Biochemist: What surface of the target does the binder cover?

Structural biologist: A patch of strands, with neighbouring helices and loops, on bacterial holo-[acyl-carrier-protein] synthase. The binder is a nanobody whose CDR3 pairs with a strand while its framework meets a helix. All structures and binding effects here are computed by a prediction model, not measured.

Biochemist: I number each chain sequentially, without an antibody scheme.

The target is: MIVGLGLDVVEVARVAQALARHGERFLFRCFLPGELARPHDPEHVAGLFAAKEAAFKALGTGWGEGVGWHDVVVERDAAGKPNLTFHGPAQERMQTLGAQRVLVSITHTDHWAAAVVILSL

The starting nanobody, our initial lead, is: QVQLAETGGGLVQPGGARTLSCAASESVAGMKTTGWYRQAPGKPRELVAEITDDGRTKYGDSLKGRFTISRDNAANTVNLQMNNLAPEDTALYYCNARVLRRDYTQVYWGQGTQVTVSS

Structure prediction before any mutation:
Amino acid sequence: MIVGLGLDVVEVARVAQALARHGERFLFRCFLPGELARPHDPEHVAGLFAAKEAAFKALGTGWGEGVGWHDVVVERDAAGKPNLTFHGPAQERMQTLGAQRVLVSITHTDHWAAAVVILSL
Amino acid sequence: QVQLAETGGGLVQPGGARTLSCAASESVAGMKTTGWYRQAPGKPRELVAEITDDGRTKYGDSLKGRFTISRDNAANTVNLQMNNLAPEDTALYYCNARVLRRDYTQVYWGQGTQVTVSS
């Protein structure tokens, strides 16, 4: 049973601008070290940024209700496929929803990145 | 289905020490993270300690230096050593695991073991 769903779309150009203006400060605000396989690739960064935004939406808290960027962590399996793990306030919200599974799918073009997050039993 | 079984709880005097152990029904070496959470009455469940498959550790903010997590791959356990216990450490302690499956991340919890620190 699905108990949470979030979708987000991010412009790659806006991520590229954030990288150009703020560099590593932008990256470390949104990501822990090691979450990004290609931290200088705007399409890659935009995809994972969209995934975290979709996760906030799936949790139903919105940004700033105690769930932060580092509470949603990108992990990769042996094949390099990205997954999400939830920590701290995000883990608490996942428990409140009764969710035990996190699903994520990410896609991008030259111009946009999109991600969907599903929380299920 | 991964099953997690906690042992080592009980009554402890203030200033005392205790080791909690979590036995898993699958190899802990293959789990993305394993760790310990705790929940005191009327409070949310909070992180105590976790260890990743590559050995990195993270601890809850309020526990600085008193608690140590370790993984024993031969015994297939994740252990929490707790030192200098105080009444505020009284809680139900849960083992937790996060496992990356092909199409999703799965979270598992144990049943919990009670640690009570009393004068």
């Amino acid at each position: 049973m699905i108990v949470g769903l979030g979708l987000d779309v991010v412009e790659v150009a806006r991520v590229a601008q954030a990288l150009a203006r703020h560099g590593e400060r932008f990256l470390f605000r949104c990501f822990l070290p090691g979450e990004l396989a290609r931290p200088h690739d705007p399409e890659h960064v935009a995809g994972l940024f969209a995934a975290k935004e979709a996760a906030f939406k799936a949790l139903g808290t919105g940004w700033g209700e105690g769930v932060g960027w580092h509470d949603v962590v990108v992990e990769r399996d042996a094949a390099g496929k990205p997954n999400l793990t939830f920590h701290g306030p995000a883990q608490e919200r996942m428990q409140t929803l009764g969710a035990q599974r996190v699903l994520v799918s990410i896609t991008h073009t030259d111009h946009w990145a999109a991600a969907v997050v599903i929380l299920s039993l | 289905q991964v099953q997690l079984a906690e042992t080592g709880g009980g009554l402890v005097q203030p200033g005392g020490a205790r080791t909690l152990s979590c036995a898993a029904s699958e190899s802990v070496a293959g789990m993305k993270t394993t760790g310990w959470y705790r929940q005191a009455p009327g409070k949310p469940r909070e992180l105590v300690a976790e260890i990743t498959d590559d050995g990195r550790t993270k601890y809850g903010d309020s526990l600085k230096g008193r608690f140590t997590i370790s993984r024993d791959n031969a015994a297939n356990t994740v252990n929490l050593q707790m030192n200098n216990l105080a009444p505020e450490d009284t809680a139900l302690y849960y083992c937790n695991a996060r496992v990356l499956r092909r199409d999703y991340t799965q979270v598992y919890w144990g049943q919990g073991t009670q640690v009570t620190v009393s004068s």

What does D103G do?

Structural biologist: The binder's Asp103 forms a salt bridge with target Lys81. The mutant ranks lower. Glycine only grazes target Asn83 and Leu103, and binder Arg102 loses its backbone hydrogen bond to Lys81, so losing both links probably explains the drop.

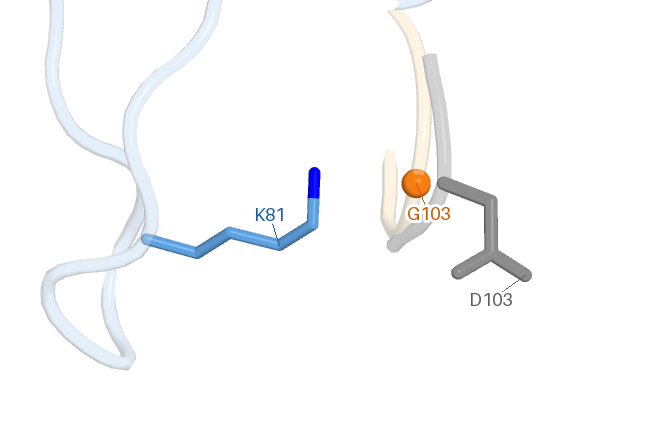
D103G beside target Lys81, with the old side chain gray, the new one orange and target residues blue. Only one of the repeated predictions is pictured each time, with dashes for its possible hydrogen bonds; the text goes by what most predictions agree on, which may be fewer bonds.

Biochemist: And L100Y?

Structural biologist: Leu100, in CDR3, rests against target Glu75 and Asp77. Tyrosine ranks far lower, with no reliable binding pose. Its ring may be too bulky there.

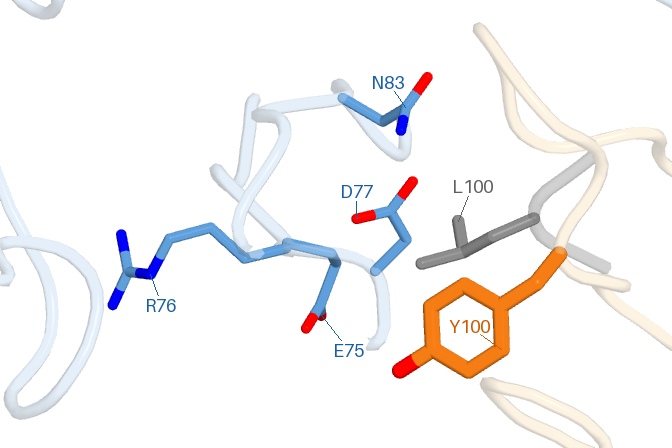
L100Y overlaid on the lead's pose, near target Glu75 and Asp77.

Biochemist: What about T33V+K58R+R98K?

Structural biologist: Thr33 in CDR1 and Lys58 in CDR2 make no steady contact. Arg98 in CDR3 lies against target Thr85 and His87, hydrogen-bonding to His87 and the Phe86 backbone. This design ranks much lower and finds no convincing placement. The contacts don't explain why such conservative changes cost so much.

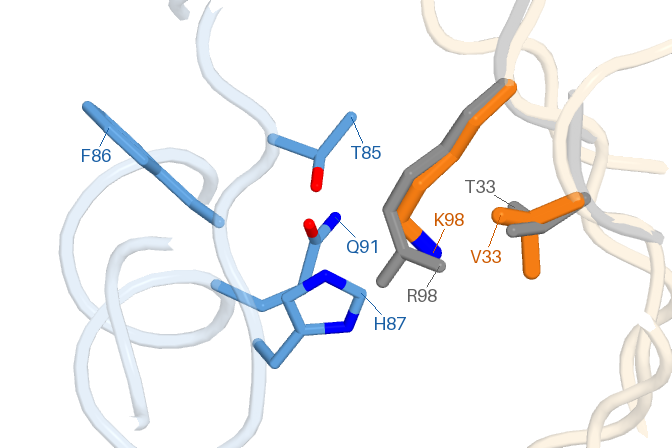
R98K and T33V overlaid on the lead's pose, near target Thr85, Phe86 and His87.

Biochemist: How does K32D+R98F+T105D fare?

Structural biologist: Besides Arg98, it replaces Lys32, which forms a salt bridge with target Glu75, and Thr105, which hydrogen-bonds to the target backbone at Leu84 and Val102. It ranks far lower, its pose uncertain. Aspartate could repel Glu75, and phenylalanine cannot donate arginine's hydrogen bonds, but the effects can't be separated.

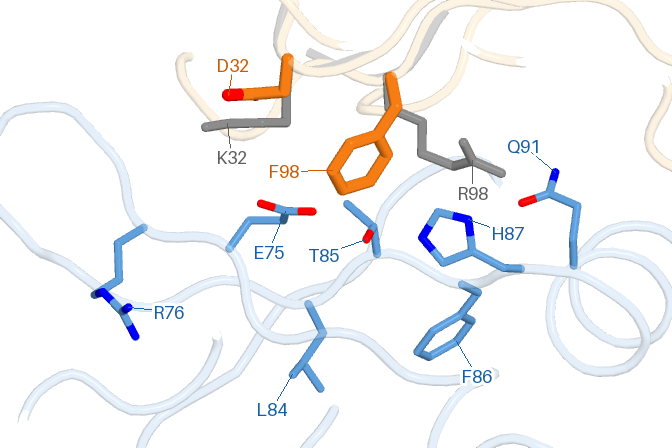
R98F and K32D overlaid on the lead's pose, near target Glu75, Phe86 and His87.

Biochemist: And E50Y+N96S+Y104W?

Structural biologist: Glu50 brushes target His87, Asn96 brushes Gln91, and Tyr104 sits against target Arg101 and Leu103. The combination ranks well below the current lead, without a dependable pose. Two enlarged side chains might crowd the interface.

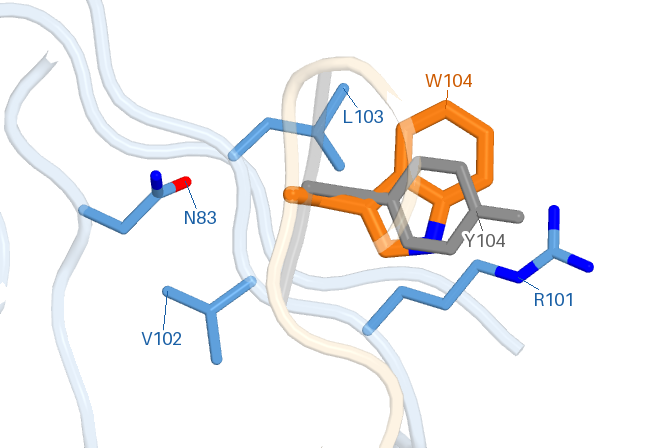
Y104W overlaid on the lead's pose, near target Arg101 and Leu103.

Biochemist: What happens with K32N?

Structural biologist: It changes only the lysine paired with target Glu75. The design ranks far lower, and its placement becomes unclear. Asparagine is shorter and neutral, so reach or charge probably matters.

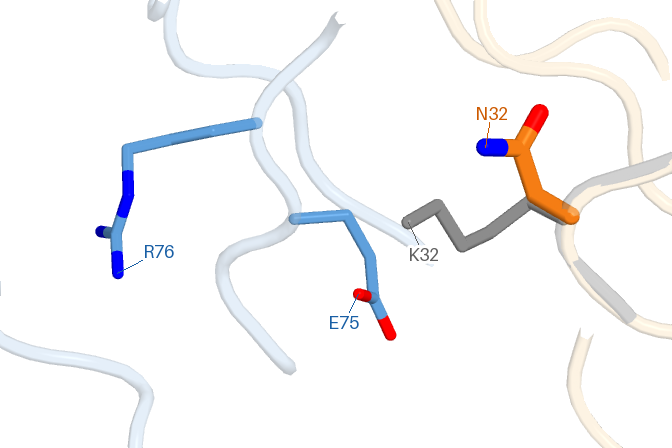
K32N overlaid on the lead's pose, near target Glu75 and Arg76.

Biochemist: How about K58R+R98K+D103G?

Structural biologist: Lys58 has no steady partner, Arg98 holds the target's Thr85 to His87 stretch, and Asp103 pairs with target Lys81. Together the mutations rank far higher, and this becomes the current lead.

Arg58 forms a salt bridge with target Asp71, hydrogen-bonds to the His70 backbone and leans on His87. Lys98 keeps most of arginine's contacts but trades the His87 hydrogen bond for one to Gln91. Binder Tyr37 and Leu47 now meet target Gly88, and binder Glu50 settles against His87. The broader interface plausibly outweighs the lost Lys81 links, though no single mutation can take the credit.

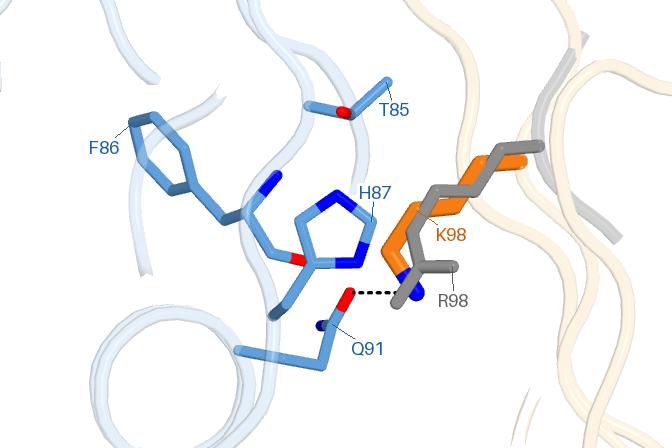
R98K with target Thr85, Phe86, His87 and Gln91.

Biochemist: On that background, what does R56S+L100I+Q106R do?

Structural biologist: Arg56 skims target Glu75, Leu100 contacts Glu75 and Asp77, and Gln106 hydrogen-bonds to target Arg101 and the Gln100 backbone. The design ranks much lower, with no trustworthy pose. Placing arginine beside the target's Arg101 may cause repulsion, although the other mutations could contribute.

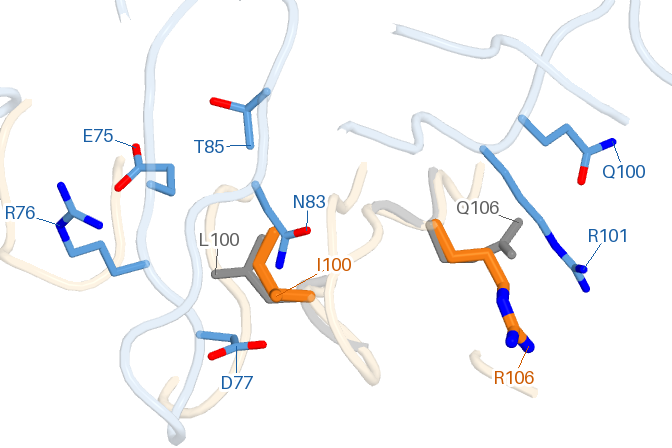
Q106R and L100I overlaid on the lead's pose, near target Glu75, Asp77, Gln100 and Arg101.

Biochemist: And T33V?

Structural biologist: In the current lead, Thr33 touches target His87. Valine ranks higher and is carried forward. It keeps that contact, while binder Tyr37 gains packing against target Gly88 and binder Lys32 loses its salt bridge. A methyl group may suit the histidine ring better than a hydroxyl.

This design differs from the much lower-ranked T33V+K58R+R98K only by D103G, which ranked lower alone. A mutation's effect can reverse with its background.

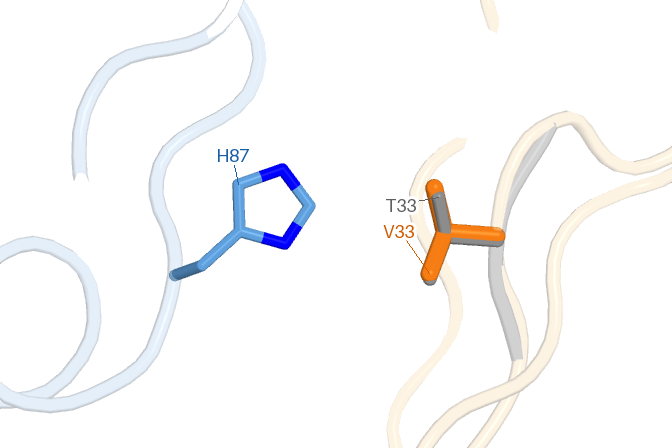
T33V beside target His87.

Biochemist: What about L100I+R101N+V107T?

Structural biologist: Leu100 lies on target Glu75 and Asp77, and the binder's Arg101 has no steady contact. Val107 touches target Met94 and Gln100, pairing backbones with the latter. The result ranks lower. Ile100 keeps its partners and adds target Asn83, which Asn101 also grazes. Thr107 keeps the backbone pairing but loses Met94, perhaps because a polar side chain suits methionine poorly.

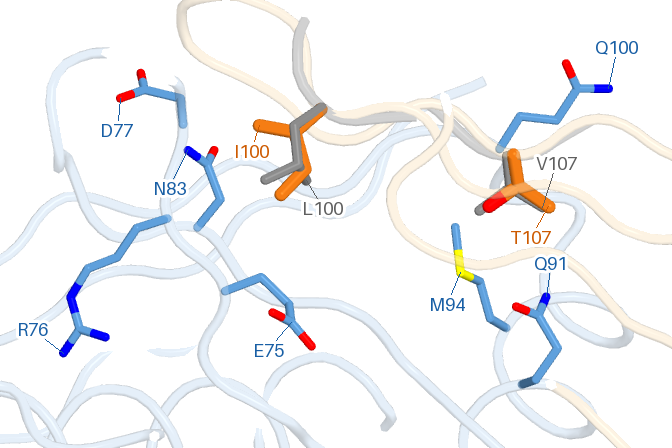
L100I and V107T with target Glu75, Asp77, Asn83, Met94 and Gln100.

Biochemist: How does Y104R do?

Structural biologist: The tyrosine lies against target Arg101 and Leu103. With arginine the design ranks far lower and has no settled pose. It likely sacrifices aromatic packing while bringing like charges together.

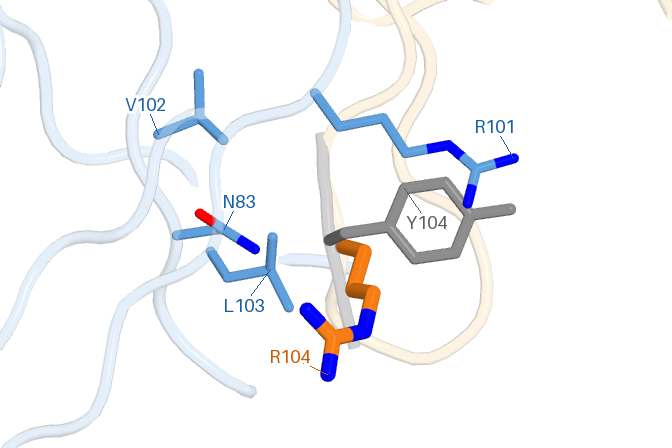
Y104R overlaid on the lead's pose, near target Arg101 and Leu103.

Biochemist: And V33R+Q106Y+V107L?

Structural biologist: Val33 contacts target His87, Gln106 hydrogen-bonds to Gln100 and Arg101, and Val107 packs against Met94 and Gln100. This one ranks much lower. Arg33 gains a salt bridge to target Glu75, but Tyr106 loses both hydrogen bonds and Leu107 loses its packing with Gln100. The binder shifts, and its framework lets go of target Gly88 and Glu92. The larger side chains may push it out of place.

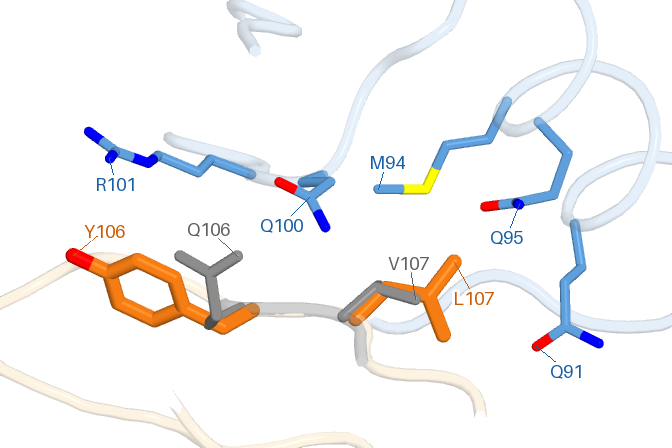
V107L and Q106Y with target Met94, Gln100 and Arg101.

Biochemist: What does K32F do?

Structural biologist: Lys32 still rests on target Glu75, though without the salt bridge. Phenylalanine ranks far lower, leaving the pose in doubt. As with aspartate and asparagine, the loss of a long, positive side chain beside that acid may be responsible.

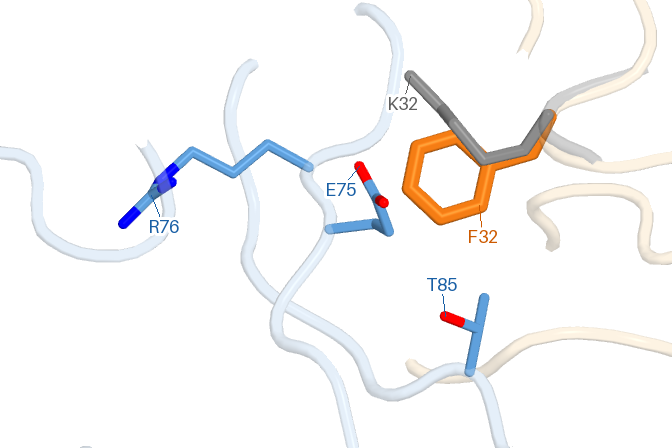
K32F overlaid on the lead's pose, near target Glu75, Arg76 and Thr85.

Biochemist: And E50S+L100R+T105M?

Structural biologist: Glu50 now hydrogen-bonds to target His87, Leu100 covers Glu75 and Asp77, and Thr105 bonds to the backbone at Leu84 and Val102. The design ranks far below the current lead, with no credible placement. Arginine might seem suited to those two acids, but any benefit could be outweighed by removing the hydrogen-bonding groups of Glu50 and Thr105.

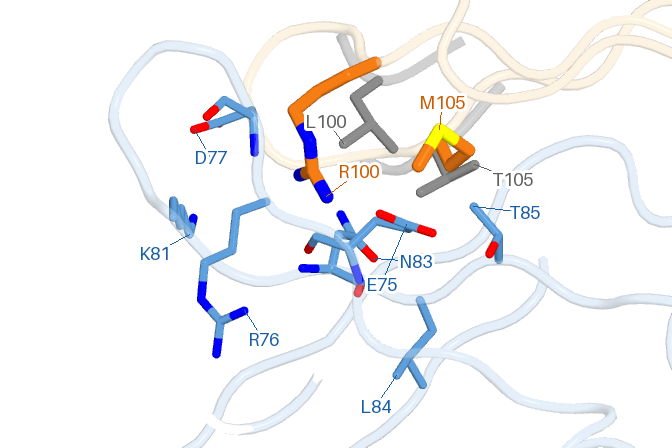
T105M and L100R overlaid on the lead's pose, near target Glu75, Asp77 and Leu84.

Biochemist: How about V107N?

Structural biologist: This changes just the valine against target Met94 and Gln100. It ranks much lower. Asparagine keeps Met94 and the backbone pairing, and even adds a hydrogen bond to target Gln91. However, packing on Gln100, Gly88 and Glu92 disappears, as does binder Arg58's bond to target His70. Considering threonine and leucine too, the site seems to prefer a compact, nonpolar side chain.

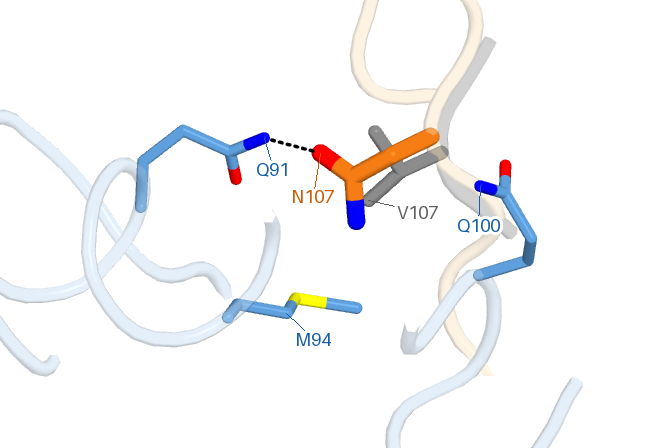
V107N with target Gln91, Met94 and Gln100.

Biochemist: And G103M?

Structural biologist: Gly103 makes only glancing contact with target Asn83 and Leu103. Methionine ranks far lower and yields no reliable pose. Since aspartate also does poorly in this background, the loop may need glycine's flexibility or small size here.

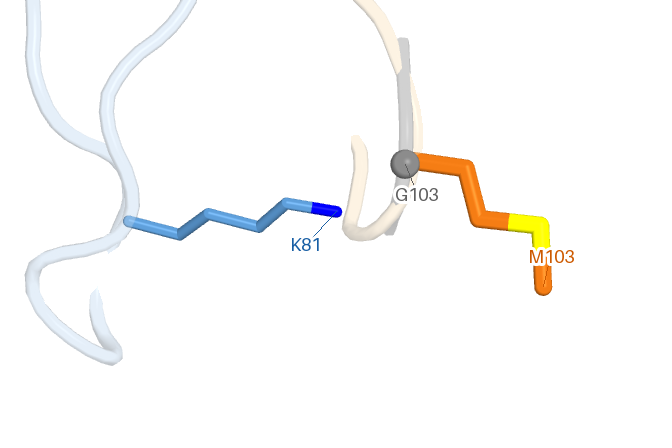
G103M overlaid on the lead's pose, near target Lys81.

Biochemist: Which design comes out best overall?

Structural biologist: T33V+K58R+R98K+D103G, which ranks far higher than the start and has a confidently predicted interface.

Its sequence is: QVQLAETGGGLVQPGGARTLSCAASESVAGMKVTGWYRQAPGKPRELVAEITDDGRTRYGDSLKGRFTISRDNAANTVNLQMNNLAPEDTALYYCNAKVLRRGYTQVYWGQGTQVTVSS

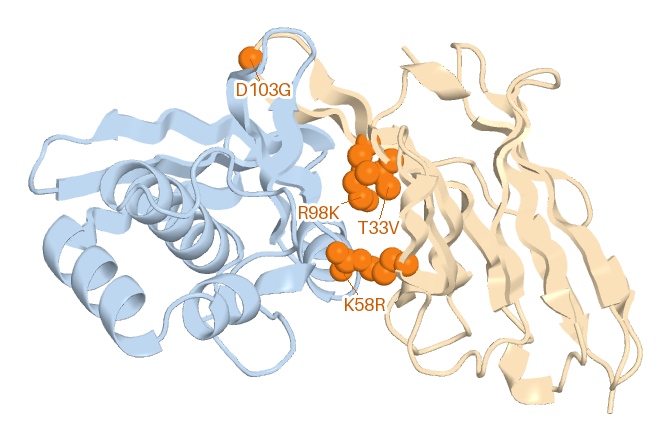
The final complex, with the target pale blue, the binder pale orange and side chains differing from the start as orange spheres.

Biochemist: So what does this target want from a binder?

Structural biologist: The predictions favor a CDR3 that pairs backbones with target Gln100 and Val102. Along it, they favor aromatic Tyr104 against target Arg101 and Leu103, hydrogen-bonding Thr105 and Gln106, and compact, nonpolar Val107 against target Met94. Around target His87, they favor binder Val33 and Glu50, with Arg58 reaching target Asp71 and Lys98 bonding to target Phe86 and Gln91, provided glycine occupies binder position 103. Target Glu75 is best met by the binder's positive Lys32 and Arg56 and aliphatic Leu100, while framework Tyr37, Arg45 and Trp109 cover target Gly88, Gln91 and Gln95.

They disfavor replacing Lys32, an aromatic ring at binder position 100, positive charge facing target Arg101, and polar or larger side chains at binder position 107. An extra salt bridge or hydrogen bond is not predicted to help if the surrounding fit is lost.